# Predicted effects of substitutions in a nanobody against bacterial RaiA

The target was the ribosome-associated translation inhibitor RaiA from Bacteria. The binder was a nanobody of 120 residues.

Target sequence: MNITLSYKDVEHREPVEREIARHKTKLSRLLKRYAPDLVQVHGAFEKHPRRAQYEFSLNLSLPTGTLHANAQGPDLRTSVKEAFAELVRQLHKHQGKLRREHEWKRKRSRRAAGD

Starting binder sequence: QVQLQESGGGLVQAGGSLRLSCAASGSTFSIAYMGWYRQAPGKEREFVAGIFRNGITNYADSVKGRFTISRDNDTVYLQMNSLKPEDTAVYYCAAAIRDSPATREYQIYWGQGTQVTVSS

Predicted structure:
């Protein structure tokens, strides 16, 4: 899994990259069931000059849909952590929905075949 | 409510160019992300290009250097140059929009799609 990251108005990237790396490991584990070339993750990181705050956005593209997460906070680390936590929550919800749809189709196929 | 309208698709010879447009309407919130996705017959839908509210862009490896995404408020554009037969697909516009200030979730809205056909 590759994460493409872009920055706007950020002077020091290394602490952010370390924080992102920790969350990348967790996200990669959750996405192992997908072929790597079918998963696209793009992050956009910005410092808001007038509000003294940071914003991190994530877009995750999967064969089964697209998810978007965004967080703002007083520092780089907080915004990254919260955006990834939100994305992971949405991914669990997404995967749970897909499992329920698969179970519904399996039951429907069994019923149709068993008659 | 929120509607996305694609335009600019069509038939073009290999090596040619097309420009896709997608206008979003009906949103009371700013659009956090707009993107283009495509689906060829018998294949899964795949990411093409995206643009965040702050202007940061991203591209699938297969289109880097040939396609350019840009944005003007709630309208997104995809300039497609050096088109190949492999680019033949239905192209879909997508937008990530927060439905309410009370929720932290974004809803993904999709257009109806526009056909792009690249002949040899």
């Amino acid at each position: 899994m590759n994460i493409t990251l872009s920055y706007k108005d950020v002077e020091h990237r290394e602490p952010v990259e370390r924080e992102i790396a920790r969350h990348k490991t967790k996200l990669s584990r959750l996405l192992k069931r997908y072929a790597p070339d079918l998963v696209q993750v793009h992050g956009a990181f910005e410092k808001h000059p007038r509000r003294a705050q940071y914003e991190f956005s994530l877009n995750l593209s999967l064969p089964t849909g697209t998810l978007h997460a965004n967080a703002q906070g007083p520092d780089l680390r907080t915004s990254v952590k919260e955006a990834f936590a939100e994305l992971v929550r949405q991914l669990h919800k997404h995967q749970g929905k897909l499992r329920r749809e698969h179970e519904w189709k399996r039951k429907r196929s069994r019923r149709a075949a068993g008659d | 409510q929120v509607q996305l309208q694609e335009s600019g698709g069509g038939l073009v010879q290999a090596g040619g160019s097309l420009r896709l447009s997608c206008a979003a309407s009906g949103s009371t919130f700013s659009i956090a992300y707009m993107g283009w996705y495509r689906q060829a017959p018998g294949k899964e839908r795949e990411f093409v290009a995206g643009i965040f509210r702050n202007g940061i862009t991203n591209y699938a490896d297969s289109v880097k250097g040939r396609f350019t995404i840009s944005r003007d408020n709630d309208t997104v554009y995809l300039q497609m140059n050096s088109l190949k037969p492999e680019d033949t697909a239905v192209y879909y516009c997508a937008a990530a929009i927060r439905d309410s200030p009370a929720t932290r979730e974004y809803q993904i809205y999709w257009g109806q799609g526009t056909q792009v056909t690249v002949s040899s």

Residues are numbered sequentially along each chain, not by an antibody scheme. The structures and the binding outcomes alike were computed, by judging interfaces that a model had generated; nothing here was measured.

## The site and the starting interface

The modelled site lay mainly on RaiA strands, with a helix at one edge. Its centre was mixed in character: target H42, A44, S57, N59 and H68 offered modest surfaces to the binder, while target E46 and E55 supplied negative charge, and K8, R89 and K93 positive charge.

In the starting binder, CDR2 contributed most. F52 lay against H42, A44, S57, N59 and H68, R53 formed a salt bridge with E55, and I56 contacted S6, Y7 and A44. N54 hydrogen-bonded to E46 and, through its own backbone, to K8. N58 touched H42.

In CDR1, A32 contacted H68 and Y33 both touched and hydrogen-bonded to N59. In CDR3, A96 met H68, Y106 met H68 and N70, and I108 met T66. E105 paired with R89 and K93, although target E86, also negative, was close by. Framework residues Y37, E44 and F47 completed the interface.

## Step 1: A32N/A102G/T103S

Following A32N/A102G/T103S, the modelled binder–target complex showed much poorer predicted binding, and the starting binder remained the parent sequence. A32 had rested against target H68, whereas A102 and T103 had made no lasting contact. The variant could not be placed reliably, so its new contacts are unknown. One possible factor is the larger, polar asparagine at the H68 contact, but the three substitutions were not separated.

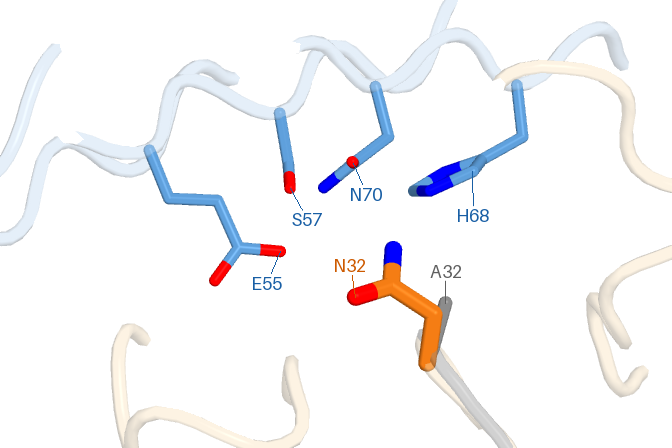
Close-up of A32N modelled in the earlier pose, with the old side chain in gray, the new one in orange and target residues E55, S57, H68 and N70 in blue. The close-ups each come from a single predicted structure, whose polar contacts are dashed; the description keeps to bonds found in a majority of the models.

## Step 2: A32V/A96P/R104G

In the predictions, A32V/A96P/R104G appeared to improve binding, and all three substitutions were carried into the parent sequence. V32 made light contact with target E55, S57, H68 and N70, and P96 kept the H68 contact of A96. R104 had only grazed E86, and G104 made no lasting contact.

Nearby, R53 gained a salt bridge with E46, the N54 side chain gained a hydrogen bond to the backbone of F45, and I56 reached K8. In exchange, F52 lost N59 and H68, and I56 lost Y7. The added polar pairing in CDR2 may have outweighed those losses, though the gain cannot be assigned to one substitution.

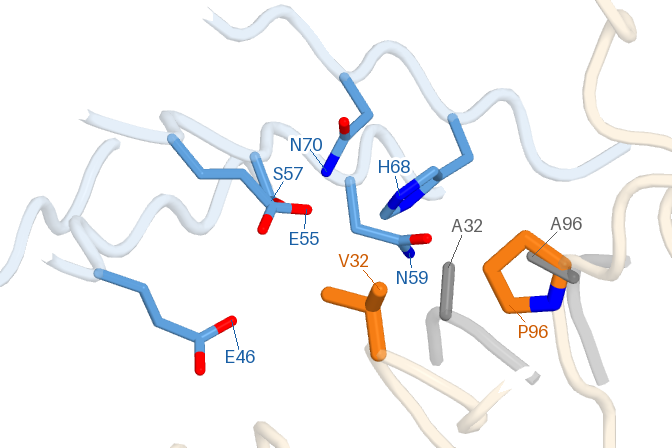
Close-up of A32V and A96P with target residues E46, E55, S57, N59, H68 and N70.

## Step 3: Y33Q/Y106G/I108V

For Y33Q/Y106G/I108V, the predicted binding verdict was strongly unfavorable, and the parent sequence was kept. In the parent, Y33 contacted target N59, Y106 contacted H68 and N70, and I108 contacted T66. No dependable pose was obtained for the variant. Two aromatic side chains were removed at once, which probably cost contact area, but the share of each substitution is unknown.

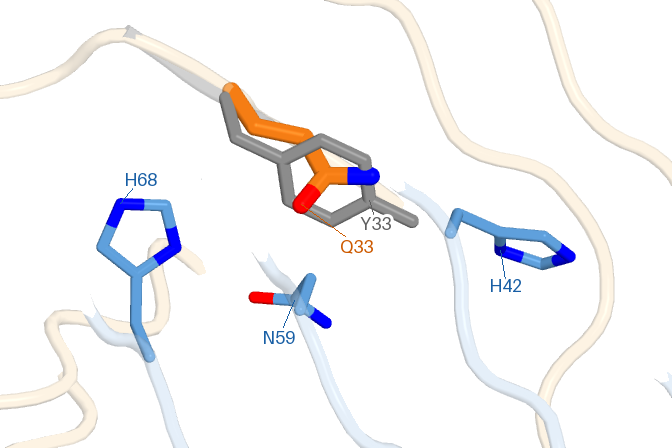
Close-up of Y33Q modelled in the earlier pose, with target residues N59, H42 and H68.

## Step 4: F52W/N58M/Y106S

With F52W/N58M/Y106S, the binder was predicted to grip the target far worse, so none of the three was retained. F52 had contacted target H42, G43, A44 and S57, N58 had contacted H42, and Y106 had contacted H68 and N70. The model did not settle on a trustworthy arrangement for the variant. Two side chains grew while one shrank sharply, a combination that may have fitted the existing surface poorly.

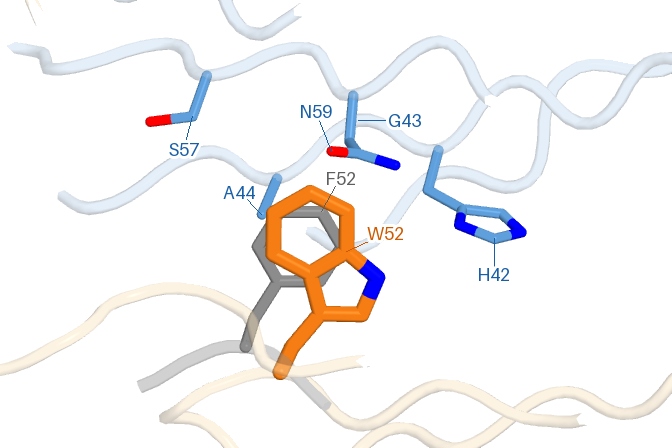
Close-up of F52W with target residues H42, G43, A44, S57 and N59.

## Step 5: F52Y/I56G/P96A

The model suggested that F52Y/I56G/P96A severely hindered recognition of the target, and the parent sequence stood. Here F52 had covered target H42, G43, A44 and S57, I56 had met S6 and K8, and P96 had met H68. The variant's pose was too uncertain to read. I56G removed a whole hydrophobic side chain, a plausible contributor, but F52Y and P96A changed alongside it.

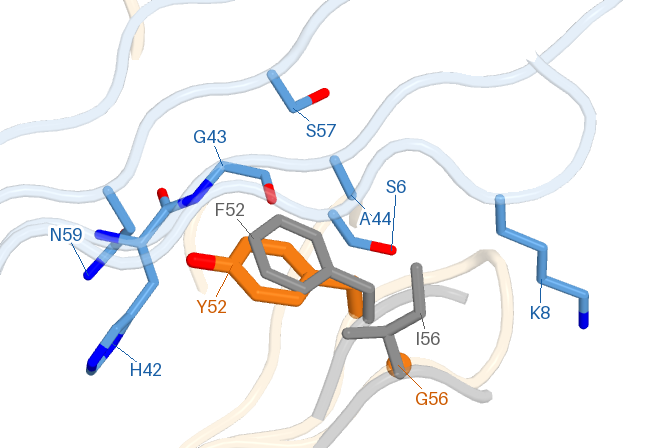
Close-up of F52Y and I56G modelled in the earlier pose, with target residues S6, K8, H42, G43, A44, S57 and N59.

## Step 6: Y33F/P96A/Y106F

Following Y33F/P96A/Y106F, the complex showed strongly impaired predicted binding, and the parent sequence was unchanged. The direct contacts largely survived: F33 still met target N59, A96 still met H68, and F106 met H68 and N70 and added A69.

The binder nevertheless shifted. R53 lost its salt bridge with E46, N54 lost its hydrogen bond to the backbone of F45, and F52 lost G43. The weaker prediction may therefore reflect lost polar pairing in CDR2 more than lost contact at the substituted positions.

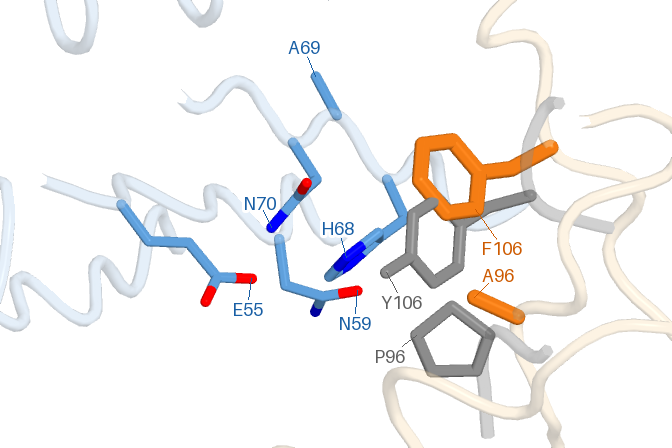
Close-up of P96A and Y106F with target residues E55, N59, H68, A69 and N70.

## Step 7: F52W

In the predictions, F52W alone appeared to compromise binding badly, and F52 was kept. W52 held every target contact of F52 (H42, G43, A44 and S57) and added L58, N59 and H68.

Elsewhere, Y37 lost its hydrogen bond to N59, R53 lost its salt bridge with E46, and the N54 backbone lost its hydrogen bond to K8. Tryptophan is larger than phenylalanine, and its extra bulk probably disturbed these neighbours. More contact at one residue did not make a better interface.

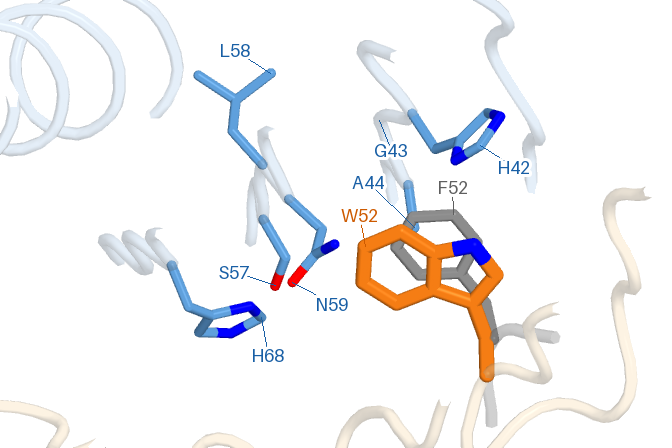
Close-up of F52W with target residues H42, G43, A44, S57, L58, N59 and H68.

## Step 8: Y106H

For Y106H, the predicted binding verdict was favorable, and H106 joined V32, P96 and G104 in the parent sequence. Both the old tyrosine and the new histidine contacted target H68 and N70. Histidine is smaller but still aromatic, which is consistent with the contacts being kept. The contacts do not explain why the prediction improved.

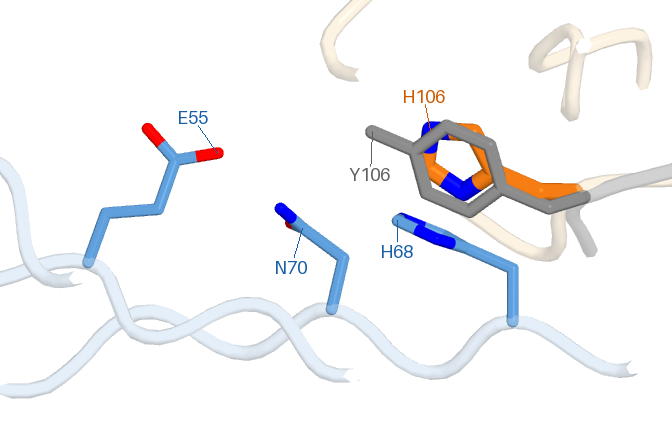
Close-up of Y106H with target residues E55, H68 and N70.

## Step 9: Y33L/F52R/E105D

With Y33L/F52R/E105D, the binder was predicted to hold the target far less well, and the parent sequence was retained. Y33 had touched target N59, F52 had covered H42, G43 and A44, and E105 had paired with R89 despite the nearby E86. The variant yielded no pose that could be trusted. F52R put a charged side chain where an aromatic one had lain, a likely but unisolated source of trouble.

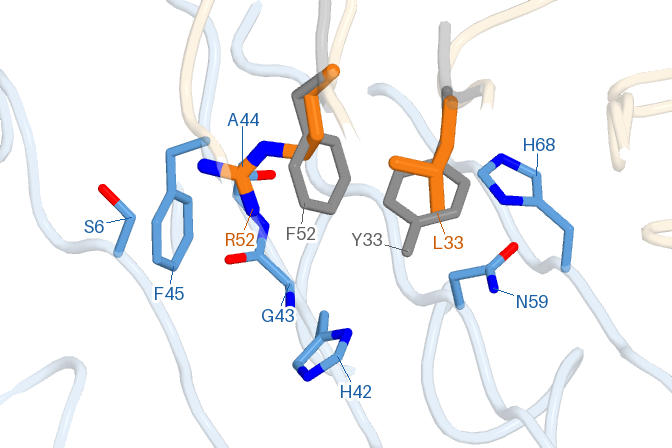
Close-up of Y33L and F52R modelled in the earlier pose, with target residues S6, H42, G43, A44, F45, N59 and H68.

## Step 10: I56G/P96A/I108S

The model suggested that I56G/P96A/I108S greatly weakened recognition of the target, and all three parent residues stayed. I56 had contacted target S6 and K8, P96 had contacted H68, and I108 had contacted T66. Placement of the variant was unreliable. Each substitution reduced hydrophobic bulk, so a general loss of contact is a reasonable inference, without a ranking among the three.

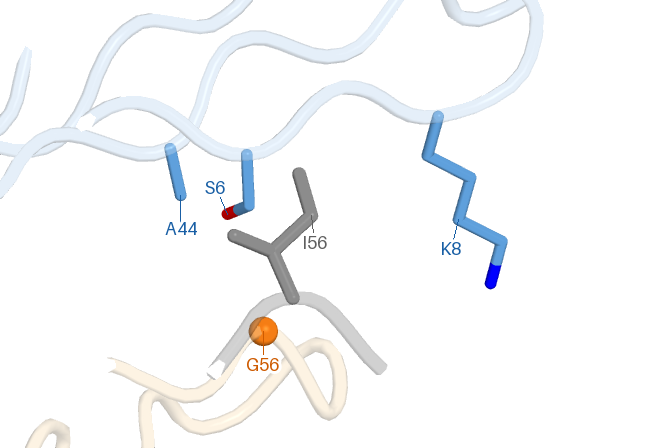
Close-up of I56G with target residues S6, K8 and A44.

## Step 11: Y33R/N58D/P96I

Following Y33R/N58D/P96I, the modelled complex showed much worse predicted binding, and the parent sequence carried on unaltered. Y33 had lain against target N59, N58 against H42, and P96 against H68. Since the new pose was not dependable, the replacement contacts cannot be described. Y33R exchanged an aromatic side chain for a charged one, which may have suited the N59 contact poorly.

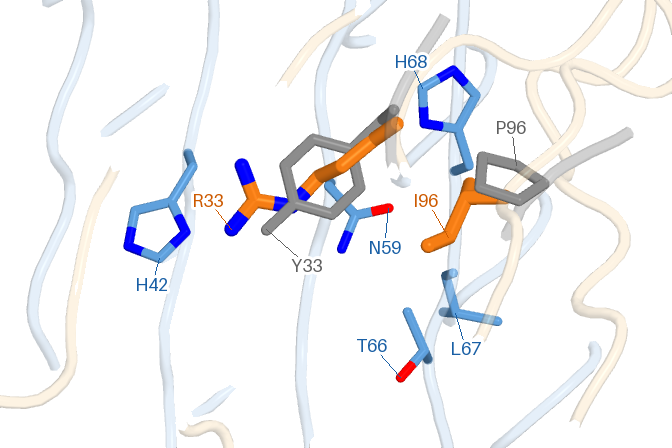
Close-up of Y33R and P96I modelled in the earlier pose, with target residues H42, N59, T66, L67 and H68.

## Step 12: F52Y/R53K/N58S

In the predictions, F52Y/R53K/N58S appeared to damage binding heavily, and the parent sequence was kept. Y52 gained hydrogen bonds to target H42 and N59 while still contacting H42, A44 and S57, and S58 still touched H42. K53, however, made no lasting contact, whereas R53 had formed salt bridges with both E46 and E55.

The framework also moved: Y37 exchanged its hydrogen bonds to N59 and S61 for one to T66, and F47 lost H42. N54 gained contact with K8. Loss of the two salt bridges is the clearest candidate cause, although K53 was not tested alone.

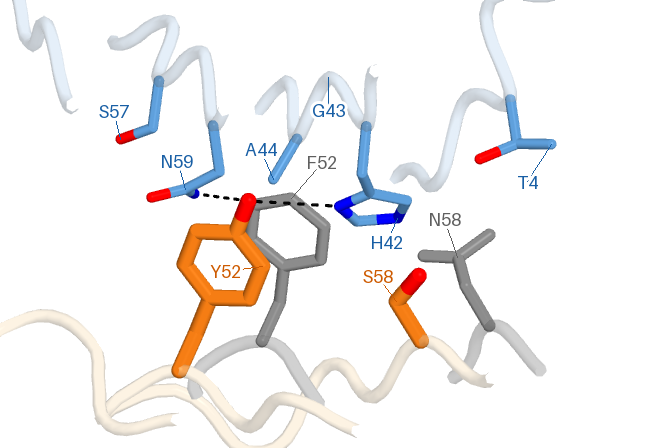
Close-up of F52Y and N58S with target residues T4, H42, G43, A44, S57 and N59.

## Step 13: Y33F/I56T/P96M

For Y33F/I56T/P96M, the predicted binding verdict was very unfavorable, and no substitution was adopted. In the parent, Y33 contacted target N59, I56 contacted S6 and K8, and P96 contacted H68. The variant was modelled in a different pose, with F33 against T78, M96 against G73 and E82, and T56 only faintly near K81. The original site was thus not maintained, but the contacts do not show which substitution was responsible.

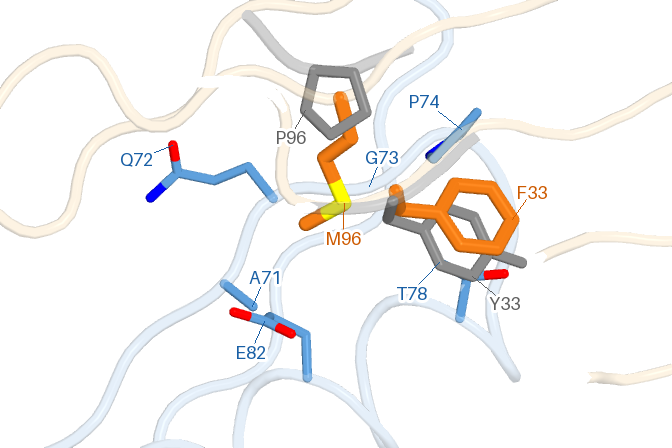
Close-up of Y33F and P96M in the new pose, with the old binder overlaid and target residues A71, Q72, G73, P74, T78 and E82.

## Step 14: P96A

With P96A alone, the binder was predicted to grip the target far worse, and P96 was retained. A96 still contacted target H68, but the surroundings changed. R53 lost its salt bridge with E46, N54 lost its hydrogen bond to the backbone of F45, and I56 lost K8. Y33 gained contact with H68, and Y37 gained contact and a hydrogen bond with T66.

Proline is more rigid than alanine, so P96 may have helped hold CDR3 in a shape compatible with the CDR2 contacts.

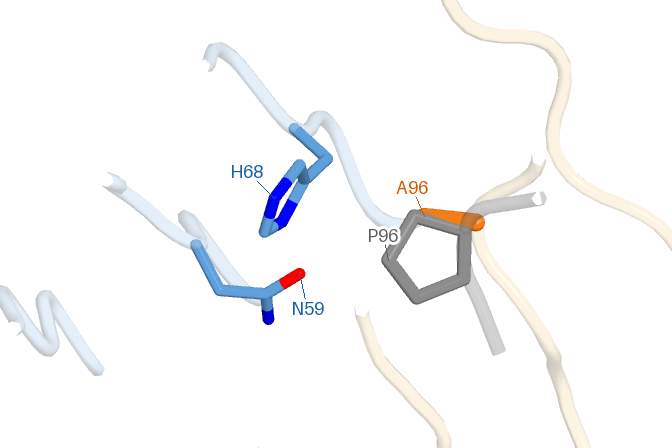
Close-up of P96A with target residues N59 and H68.

## Step 15: Y33N

The model suggested that Y33N by itself sharply hindered recognition of the target, and Y33 stayed in the parent sequence. The tyrosine had rested against target N59. With asparagine there, no reliable pose emerged. Asparagine is smaller and lacks an aromatic ring, so it probably could not replace the surface that tyrosine offered.

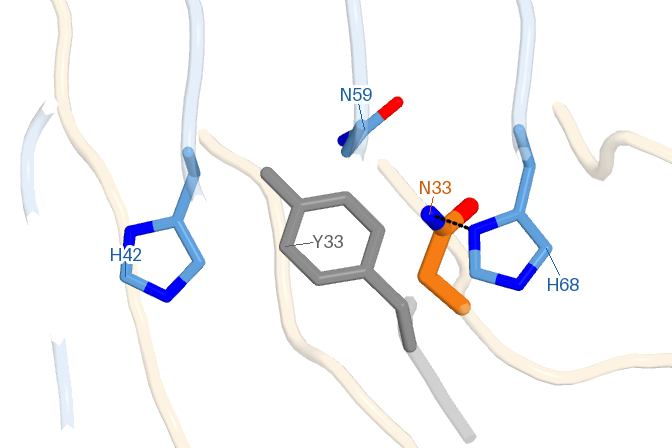
Close-up of Y33N with target residues H42, N59 and H68.

## Step 16: Y33F/I56D/E105D

Following Y33F/I56D/E105D, the complex showed severely impaired predicted binding, and the parent sequence was again preserved. Y33 had contacted target N59, I56 had contacted S6 and K8, and E105 had formed a salt bridge with R89 near the like-charged E86. The variant could not be positioned with confidence. I56D replaced a hydrophobic side chain with a charged one, which may have contributed, but its effect was not isolated.

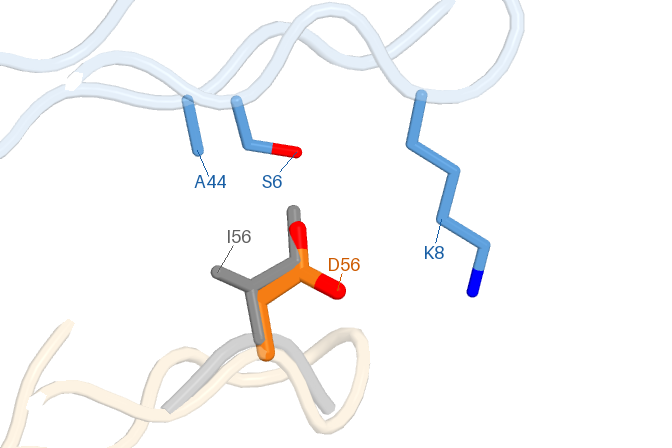
Close-up of I56D modelled in the earlier pose, with target residues S6, K8 and A44.

## Step 17: V32S/R53G/I56M

In the predictions, V32S/R53G/I56M appeared to compromise binding greatly, and the parent residues were kept. S32 formed a hydrogen bond with target H68, where V32 had only made contact. M56 kept S6 but lost K8, and G53 lost both the contact with E46 and the salt bridges with E46 and E55.

There were compensating gains: Y33 met H68, N54 met K8, and E105 paired with K93. These did not rescue the prediction, perhaps because glycine has no charged side chain to answer the two glutamates.

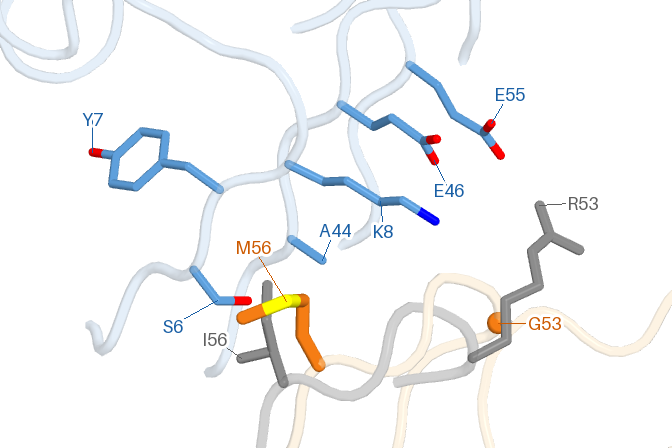
Close-up of R53G and I56M with target residues S6, Y7, K8, A44, E46 and E55.

## The best design

The best predicted binder was the parent sequence reached at Y106H. It differed from the starting sequence by A32V, A96P, R104G and Y106H, and its predicted binding was far better than that of the start.

Best binder sequence: QVQLQESGGGLVQAGGSLRLSCAASGSTFSIVYMGWYRQAPGKEREFVAGIFRNGITNYADSVKGRFTISRDNDTVYLQMNSLKPEDTAVYYCAAPIRDSPATGEHQIYWGQGTQVTVSS

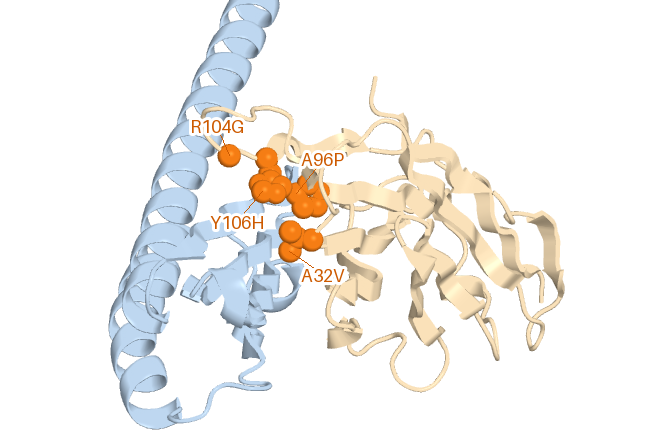
The whole final complex, with the target in pale blue, the binder in pale orange and the side chains that differ from the start as orange spheres.

## What this target wants from a binder

The predictions favored a compact aromatic side chain at position 52, against target H42, G43 and A44. Phenylalanine served best; tryptophan alone was much worse despite touching more of the target, while tyrosine and arginine failed only in combinations.

They also favored arginine at position 53, facing E46 and E55. Lysine and glycine each lost both salt bridges, though always alongside other changes. The E46 salt bridge was also missing from every poorer variant of the improved parent whose pose could be read, which makes it a useful feature to preserve.

At position 33, tyrosine was favored beside N59. Asparagine alone was much worse, and glutamine, leucine, arginine and phenylalanine all appeared in poorer combinations. At position 96, proline was favored beside H68: alanine alone was much worse even with that contact intact, and isoleucine and methionine fared badly in combinations. At position 106, histidine was preferred to tyrosine near H68 and N70, for reasons the contacts leave open.

Other preferences are less certain. Valine at 32 and glycine at 104 arrived together with P96, so their separate value is unknown. Isoleucine at 56 and 108, asparagine at 58 and glutamate at 105 were never improved upon, but their replacements were tested only in groups.

Overall, the predictions favored hydrophobic or aromatic side chains of fitting size over the strand surface, with positive charge kept facing E46 and E55. They counselled against adding bulk at 52, removing the aromatic ring at 33, or judging a substitution only by the contacts it makes itself.